# Designing a minibinder against L-carnitine dehydrogenase

A cysteine, set in a loop among arginines and close to a methionine, is the most distinctive residue of this site on L-carnitine dehydrogenase from Pseudoruegeria. The sequence shown may be just one domain of the enzyme, and the binder is an 89-residue miniprotein.

Target sequence: MRHETQHTASVLGCGAAGRLWARRFLESGWNVILFDPDPDRSAALRAELSGLGGRLTTAPTISGAVAQASWIQDCVPDRLPLKRALYQRVQGHCRPDALVCSCSRCFKLEQIRRCAMRPRQILRVTLCEETMTPVVDESPSADPDLRARAEALLRRAEPLPAHA

Starting binder: NNSSSPNDSVIVLNADDGALIIIVLDDDEEKFVFISPKGKVEEVTLEEYREKLEEHPGPVGYVEGKEAREMYEALEAGEPLPLSKLNWV

Structure prediction before any mutation:
Amino acid sequence: MRHETQHTASVLGCGAAGRLWARRFLESGWNVILFDPDPDRSAALRAELSGLGGRLTTAPTISGAVAQASWIQDCVPDRLPLKRALYQRVQGHCRPDALVCSCSRCFKLEQIRRCAMRPRQILRVTLCEETMTPVVDESPSADPDLRARAEALLRRAEPLPAHA
Amino acid sequence: NNSSSPNDSVIVLNADDGALIIIVLDDDEEKFVFISPKGKVEEVTLEEYREKLEEHPGPVGYVEGKEAREMYEALEAGEPLPLSKLNWV
């Protein structure tokens, strides 16, 4: 048995946060799809990370970036109206069982998911820059089953050694 | 002093079929509006808004601050919406 289901992460925003998340998933063997409204930025990030282990592509639209992803990482600027509009776009096209994860450090989960199409699909997941360890932020209102699924997926996303 | 999240934000889904699906947000309240492809305007509930989102895919844009107030005033007045001011996602 070669491996289980191949996972795909969508990274939305190709700035500093998007670079870190894209690298983290590629090193774990996931497929990564990049989106940025400036296609030069996504192309440049793809070129920068091309030597890593996973499959790396770009998409010209958010709908194309998210349609097949099991994990969607929102790495756009930390502005609440932008994030809320982003999630309306994302949830109209992503799988209902995908995780929609925000890097926001400025806003609480409740603010981020207000009036969202599927609020119980949305989590805060940040990256500890020092350890490159994903952190699933706890909120009293977060769906506990969704948190458990996120943590299980993150354990499967840990890099495997290149040799023993 | 920058207050909490701006109460003047408007999100517009411009559906491929010509419908508009609109949420107006302020600090404490939200309002949902559906404009059919033929131009019929109706205020809808949150549950209906979510159904419309699933039924009418399309690009999404937003405005905040002054532009959101202008968009909201046009919507309330029944005037053409200044969609060119949207920041598209």
């Amino acid at each position: 048995m070669r491996h289980e289901t191949q996972h795909t992460a969508s990274v939305l925003g190709c700035g500093a946060a998007g670079r870190l998340w894209a690298r983290r998933f590629l090193e774990s063997g996931w497929n990564v799809i990049l989106f940025d409204p400036d296609p030069d930025r996504s192309a440049a990030l793809r070129a920068e990370l091309s030597g890593l282990g996973g499959r790396l592509t770009t998409a010209p639209t958010i709908s194309g970036a998210v349609a097949q992803a099991s994990w969607i990482q929102d790495c756009v600027p930390d502005r609440l109206p932008l994030k809320r509009a982003l999630y309306q776009r994302v949830q109209g096209h992503c799988r209902p069982d995908a995780l929609v994860c925000s890097c926001s450090r400025c806003f609480k989960l409740e603010q981020i998911r207000r009036c969202a199409m599927r609020p119980r699909q949305i989590l805060r997941v940040t990256l500890c820059e020092e350890t490159m360890t994903p952190v699933v932020d706890e909120s009293p209102s977060a769906d506990p089953d969704l948190r458990a699924r996120a943590e299980a997926l993150l354990r499967r996303a840990e890099p495997l050694p290149a040799h023993a | 002093n920058n207050s909490s999240s701006p109460n003047d934000s408007v999100i517009v889904l411009n559906a491929d079929d010509g419908a508009l699906i609109i949420i107006v947000l302020d600090d404490d309240e939200e309002k949902f509006v559906f404009i059919s492809p033929k131009g019929k305007v109706e205020e809808v509930t949150l549950e209906e808004y979510r159904e419309k989102l699933e039924e009418h895919p399309g690009p999404v844009g937003y405005v905040e601050g002054k532009e959101a107030r202008e968009m909201y005033e046009a919507l309330e007045a029944g005037e053409p919406l200044p969609l060119s001011k949207l920041n598209w996602v």

That cysteine is the target's C115, and the starting binder covers both its loop and a nearby helix running through P81, A85 and Q88. All structures and outcomes here come from computation, not from experiment. Each mutant is built on, and compared with, the working design, meaning the best so far. Changes always refer to binder residues.

## Mutant 1

Is predicted binding worse or better with L46->F? Much worse.

L46, in the binder's first helix, rests against the target's C115, whereas phenylalanine only grazes C115 and A116. The binder's R50 also loses its hydrogen bond to the target's A116 backbone and its contact with P119. The larger, rigid ring probably fits poorly and unsettles the helix against this loop. The starting binder remains the working design.

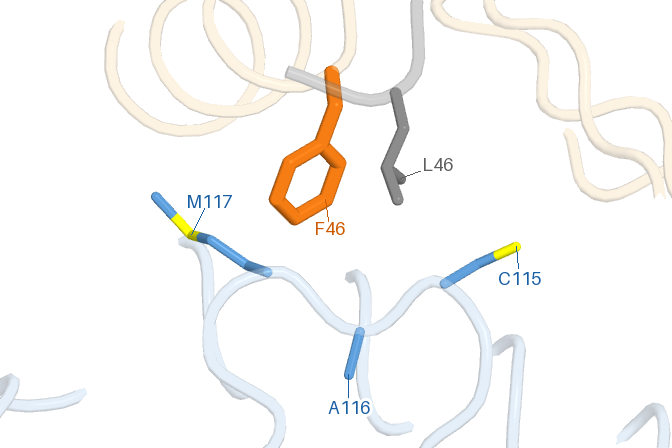
L46->F beside the target's C115, A116 and M117, with the old side chain gray, the new one orange and target residues blue. Here and below, any dashes link polar atoms that lie close in one sampled model; a bond that most other predictions lack is treated as absent in the text.

## Mutant 2

Does P57->Q give a better, worse or equivalent binder in the prediction? A better one.

This loop proline just brushes the target's H93, and glutamine brushes G92 and H93. Such light contacts do not explain the gain, though replacing proline may let the loop settle more comfortably. Q57 joins the working design.

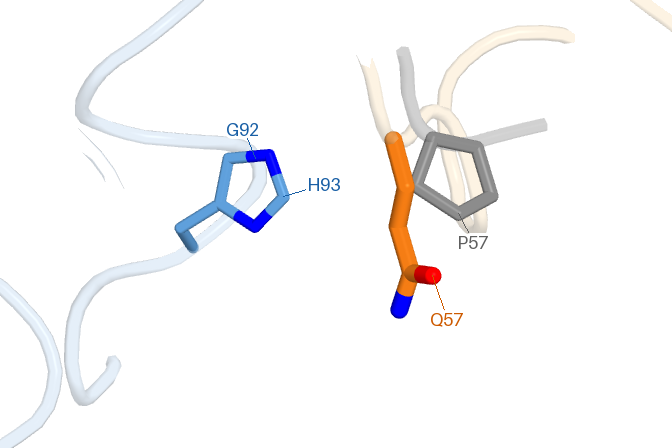
P57->Q near the target's G92 and H93.

## Mutant 3

Is it fair to say that S9->I + I22->M + D27->A + V89->D is predicted to outperform the working design? No, it falls far short.

No reliable bound arrangement emerges. In the working design, strand residue S9 lies against the target's P81, I22 makes no lasting contact, loop residue D27 skims R114, and the terminal V89 sits on A85. Putting a charge against that nonpolar alanine is a plausible cost, but no change is isolated. None is kept.

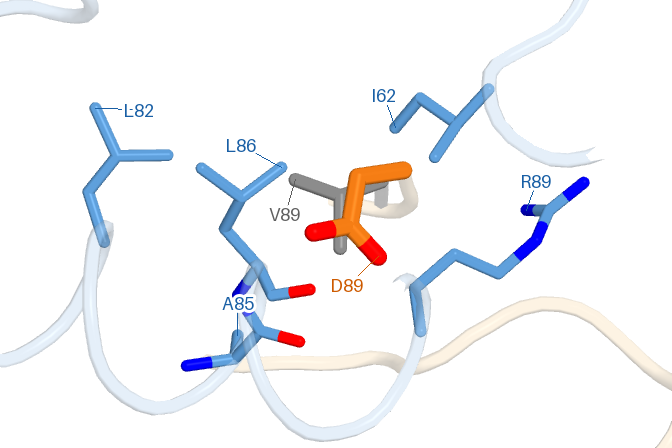
V89->D, overlaid on the working design's pose, near the target's L82, A85, L86 and R89.

## Mutant 4

After D27->W + E30->F + Y49->D + R50->F, how well is the binder expected to bind? Probably far less well than before.

The mutant cannot be placed on the target with confidence. D27 has little contact to lose, but E30, on the third strand, forms a salt bridge with the target's R114. In the helix, Y49 hydrogen-bonds to the target's Q88 and R50 to its A116 backbone. Phenylalanine can replace neither polar interaction, and aspartate lacks tyrosine's reach, so several losses may add up. The set is dropped.

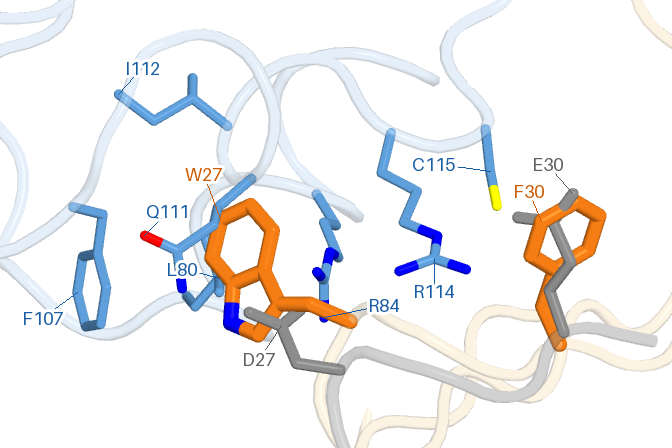
D27->W + E30->F, overlaid on the working design's pose, near the target's R84, R114 and C115.

## Mutant 5

Does I11->V + D27->Y + Y62->Q + V89->F improve predicted binding? No, it makes it much worse.

The binder shifts on the target. Shortening strand residue I11 removes its contact with the target's R84 and A85. The binder's Y62, on the fifth strand, covers P81, L82 and A85, while glutamine retains only L82. The new Y27 meets R84 and C115, and F89 spreads from A85 onto the target's I62, L82, L86 and R89.

Elsewhere the binder's D28, R50 and H56 gain polar contacts, but S9, F32 and Y49 lose their partners. The additions apparently cannot make up for the original fit, and the working design stands.

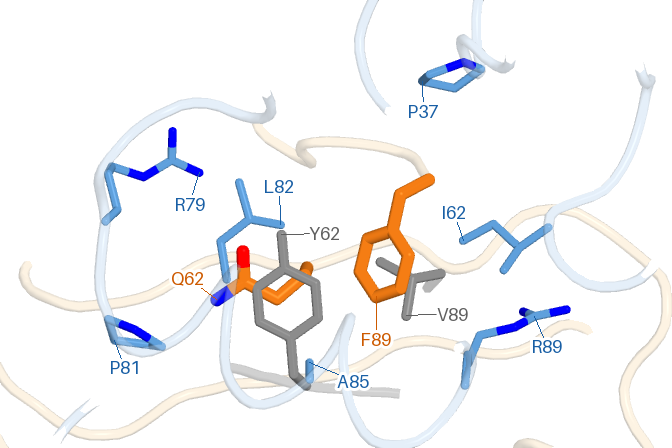
V89->F + Y62->Q among the target's I62, P81, L82, A85 and R89.

## Mutant 6

With Y62->L, is modelled binding worse or better? Far worse.

Leucine touches the target's P81, L82 and A85 just as tyrosine does, and the binder's D28 even gains a salt bridge with R114, so the contacts do not account for the drop. Tyrosine's broad ring and hydroxyl may suit this surface in a way a smaller branched chain cannot. Y62 stays.

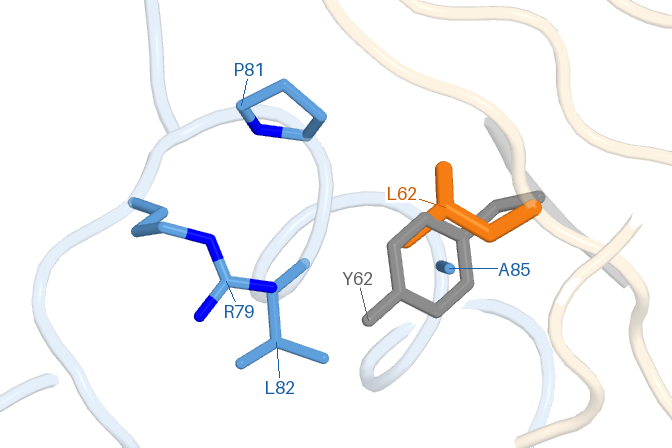
Y62->L against the target's R79, P81, L82 and A85.

## Mutant 7

Is N7->S + E30->G + R50->M + Y62->H predicted to be a better, worse or equivalent binder? A much worse one.

The prediction finds no convincing pose. Loop residue N7 only skims the target, but the other positions are well engaged. Glycine cannot form E30's salt bridge, methionine lacks R50's hydrogen-bonding group, and histidine offers the target's P81 and L82 a smaller, more polar ring. Any of these could contribute, and all are discarded.

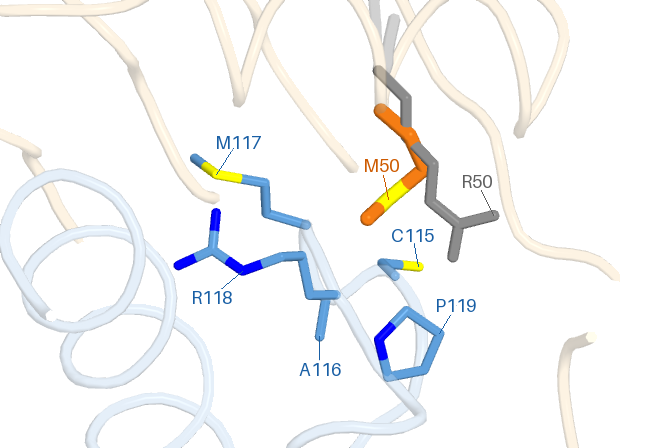
R50->M, overlaid on the working design's pose, beside the target's loop from C115 to P119.

## Mutant 8

Can V24->M + Y49->W + V60->N + V63->N be said to outperform the working design in the prediction? No, it underperforms badly.

Here too the bound position is uncertain. Strand residues V24 and V63 have no regular target contact, so changing them might act through the binder's fold. V60 nestles against the target's A85, Q88 and R89, where polar asparagine may sit poorly, and tryptophan removes the Y49 hydroxyl available to Q88. Nothing carries forward.

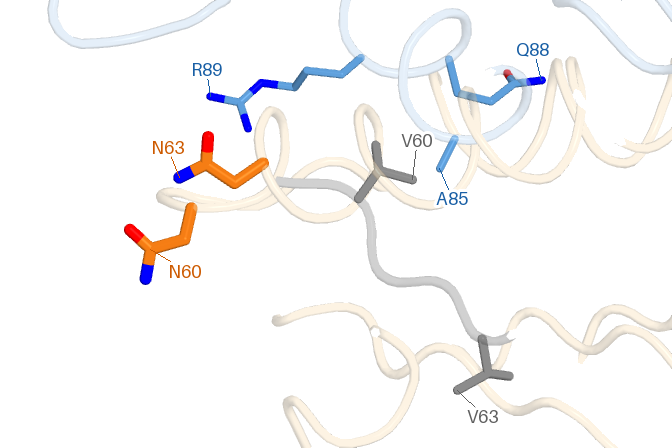
V60->N + V63->N, overlaid on the working design's pose, with the target's A85, Q88 and R89.

## Mutant 9

How well should the binder bind after I11->V + R50->S + V60->H + Y62->I? Much less well, by prediction.

No dependable complex is found. The binder's I11, V60 and Y62 all converge on the target's A85, and this mutant reshapes that whole nonpolar cluster. Serine is also probably too short to reach the target's A116 as R50 does. The individual costs cannot be separated, and the working design is retained.

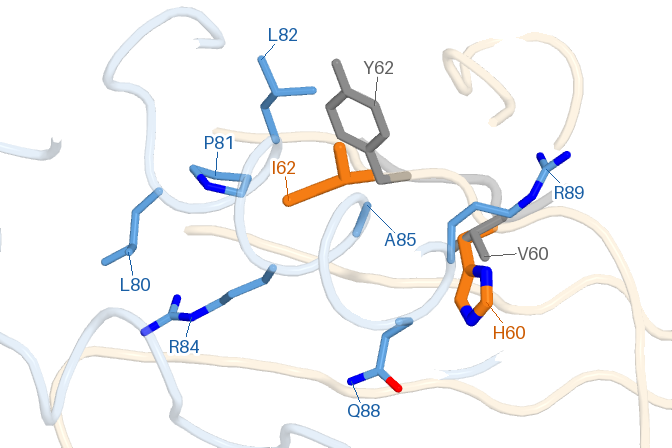
Y62->I + V60->H, overlaid on the working design's pose, along the target's P81, L82, A85 and Q88.

## Mutant 10

Does N7->Y + Y49->Q + R50->I + Y62->E strengthen computed binding? No, it weakens it greatly.

The mutant has no trustworthy placement. Besides enlarging the peripheral N7, it alters the helix residues that hydrogen-bond to the target's Q88 and A116. Glutamate at binder position 62 might seem suited to the nearby target R79, but it would bring a charge onto nonpolar P81 and L82. These changes are left behind.

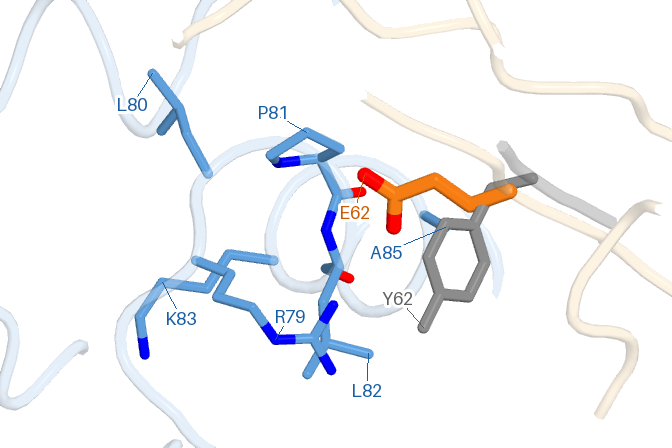
Y62->E, overlaid on the working design's pose, near the target's R79, P81, L82 and A85.

## Mutant 11

Is binding predicted to be worse or better with N87->E? Neither; it is essentially unchanged.

N87, in the binder's final loop, has no persistent partner, while glutamate forms a salt bridge with the target's R79. An exposed ion pair competes with water, which may be why it adds so little. The working design keeps N87.

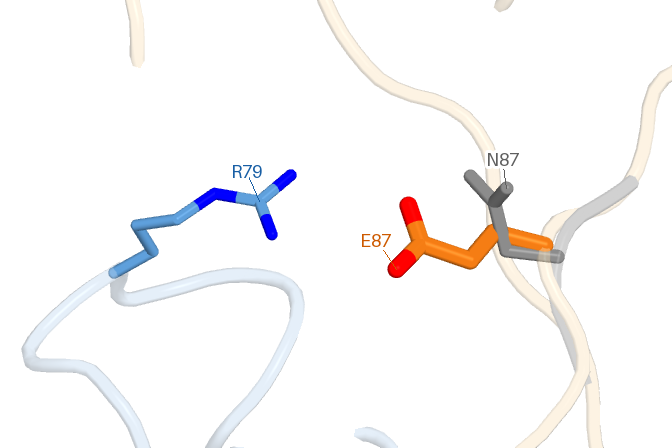
N87->E with the target's R79.

## Mutant 12

Does D28->Q model as a better, worse or equivalent binder? Roughly equivalent.

Loop residue D28 scarcely meets the target's R114. Glutamine brings a hydrogen bond to R114 involving backbone, and the binder's L13 settles against Q88. These gains may be too minor to matter, or may be offset by removing a negative charge near arginine. The change is not adopted.

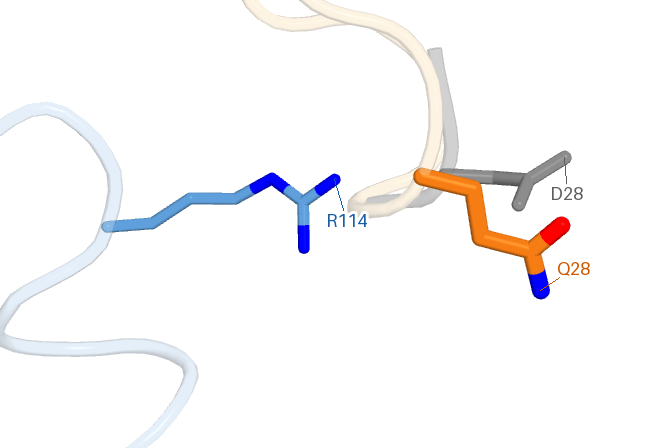
D28->Q next to the target's R114.

## Mutant 13

Is it true that P6->E + L13->R + I23->F + V41->Q is predicted to outperform the working design? Yes, it does.

On the first strand, L13 only grazes the target's Q88, whereas the longer arginine hydrogen-bonds to its backbone. On the second, I23 has no consistent contact in the working design, while phenylalanine reaches C115, whose sulfur suits an aromatic neighbour. Neither E6 nor Q41 engages the target steadily.

The pose shifts, bringing the binder's Y49 onto C115 and giving R50 a hydrogen bond to the R114 backbone. The binder's E30 and F32 leave C115, and G58 loses its hydrogen bond to the target's R89. R13 and F23 are plausible contributors, but neither is tested alone. All four changes enter the working design.

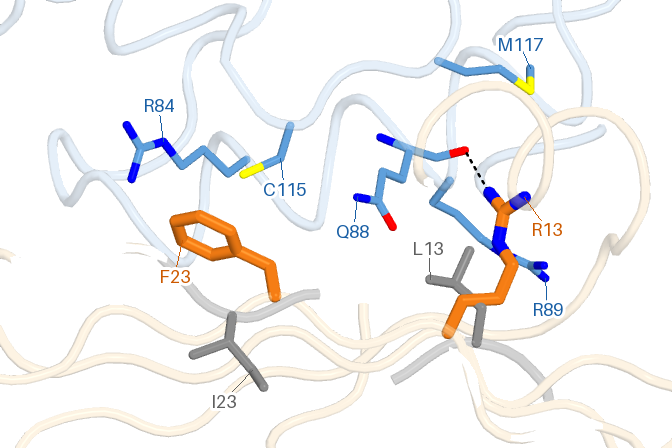
L13->R + I23->F with the target's R84, Q88, C115 and M117.

## Mutant 14

After L46->I, how well is the binder predicted to bind? Probably about as well as before.

In the shifted pose, helix residue L46 lightly touches the target's R114, and isoleucine lies more fully against it. Keeping the size and nonpolar character may explain why this swap is tolerated, although the earlier phenylalanine was tried in a different pose. L46 stays.

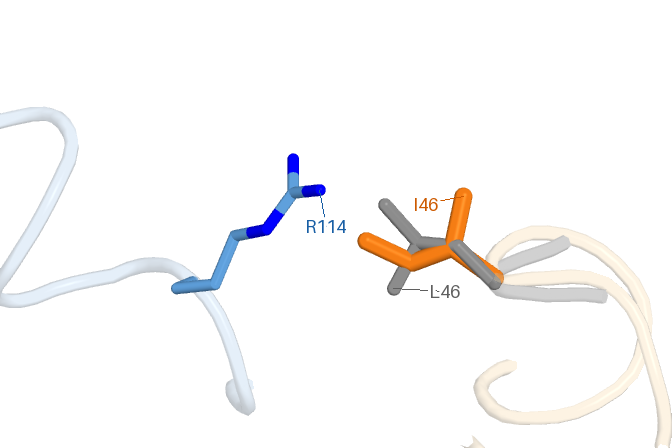
L46->I against the target's R114.

## Mutant 15

Does I11->L + R13->Y + Y62->F + E64->N improve modelled binding? No, it is far worse.

Nonpolar contacts largely survive: L11 still meets the target's R84 and A85, and F62 covers P81, L82 and A85. However, Y13 leans on Q88 without arginine's hydrogen bond. Phenylalanine loses the hydrogen bond that Y62 makes to the target's R79 in this pose, and strand residue E64's salt bridge to R79 becomes a neutral hydrogen bond.

Although the binder's G58 regains its bond to R89, the polar losses together may outweigh it. The mutant is set aside.

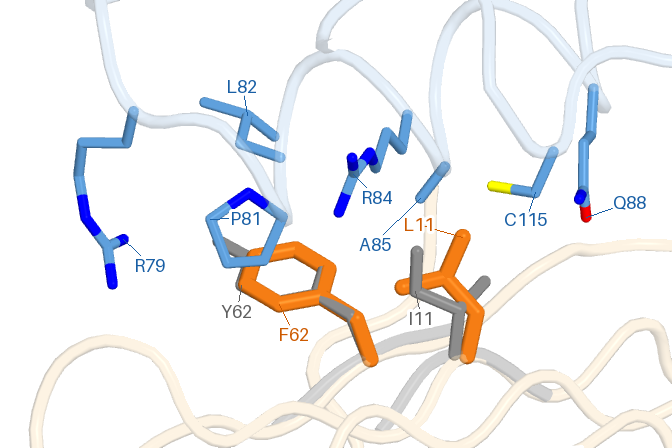
Y62->F + I11->L with the target's R79, P81, L82, R84 and A85.

## Mutant 16

Is expected binding worse or better with R13->A + L25->I + L53->K + V89->S? Much worse.

No bound pose is predicted with confidence. Alanine cannot reproduce R13's bond to the target's Q88, while strand residue L25 only skims R84. Lysine puts a charge where helix residue L53 lies against Q88 and M117, and serine makes V89's contact point with A85 and L86 smaller and polar. The cause may be shared, and the working design is unchanged.

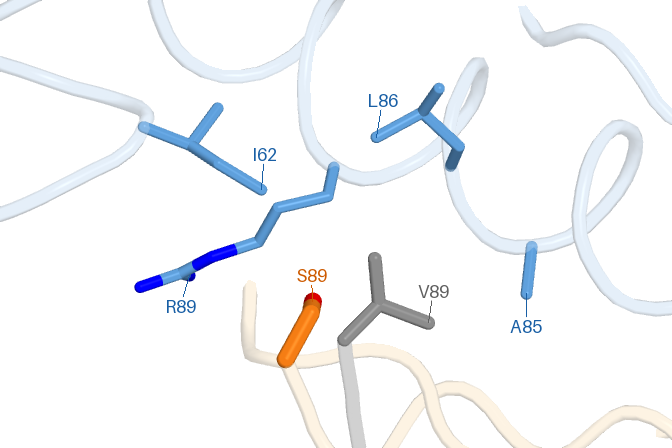
V89->S, overlaid on the working design's pose, near the target's I62, A85, L86 and R89.

## The resulting design

The best design is mutant 13, carrying P6->E + L13->R + I23->F + V41->Q + P57->Q. It is predicted to bind far better than the starting binder, with a confidently modelled interface.

Final binder: NNSSSENDSVIVRNADDGALIIFVLDDDEEKFVFISPKGKQEEVTLEEYREKLEEHQGPVGYVEGKEAREMYEALEAGEPLPLSKLNWV

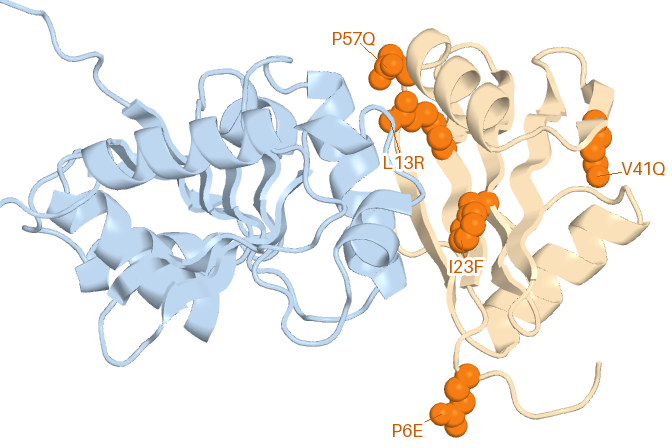
The final complex, with the target pale blue, the binder pale orange and side chains that differ from the start as orange spheres.

## What this target wants

Along the target's helix, the predictions favor nonpolar side chains around A85, supplied by the binder's I11, V60 and V89, and tyrosine at 62 over P81 and L82. That tyrosine has the clearest support, since replacing it with leucine alone is very costly. Polar partners border this patch: Y62 and the acidic E64 for the target's R79, and the long R13 and Y49 for its Q88.

At the target's cysteine loop, the favored design has aromatic F23 and Y49 against C115, acidic E30 for R114, nonpolar L53 on M117, and R50 donating hydrogen bonds to the backbone. Most of these preferences are inferred from contacts and combined changes. Binder position 46 accepts leucine or isoleucine, and glutamine is favored over proline at 57.

The predictions argue against phenylalanine at 46, at least in the starting pose, and against replacing several engaged residues at once, particularly with polar groups around A85. Extra contacts at the rim, even a salt bridge, need not improve predicted binding.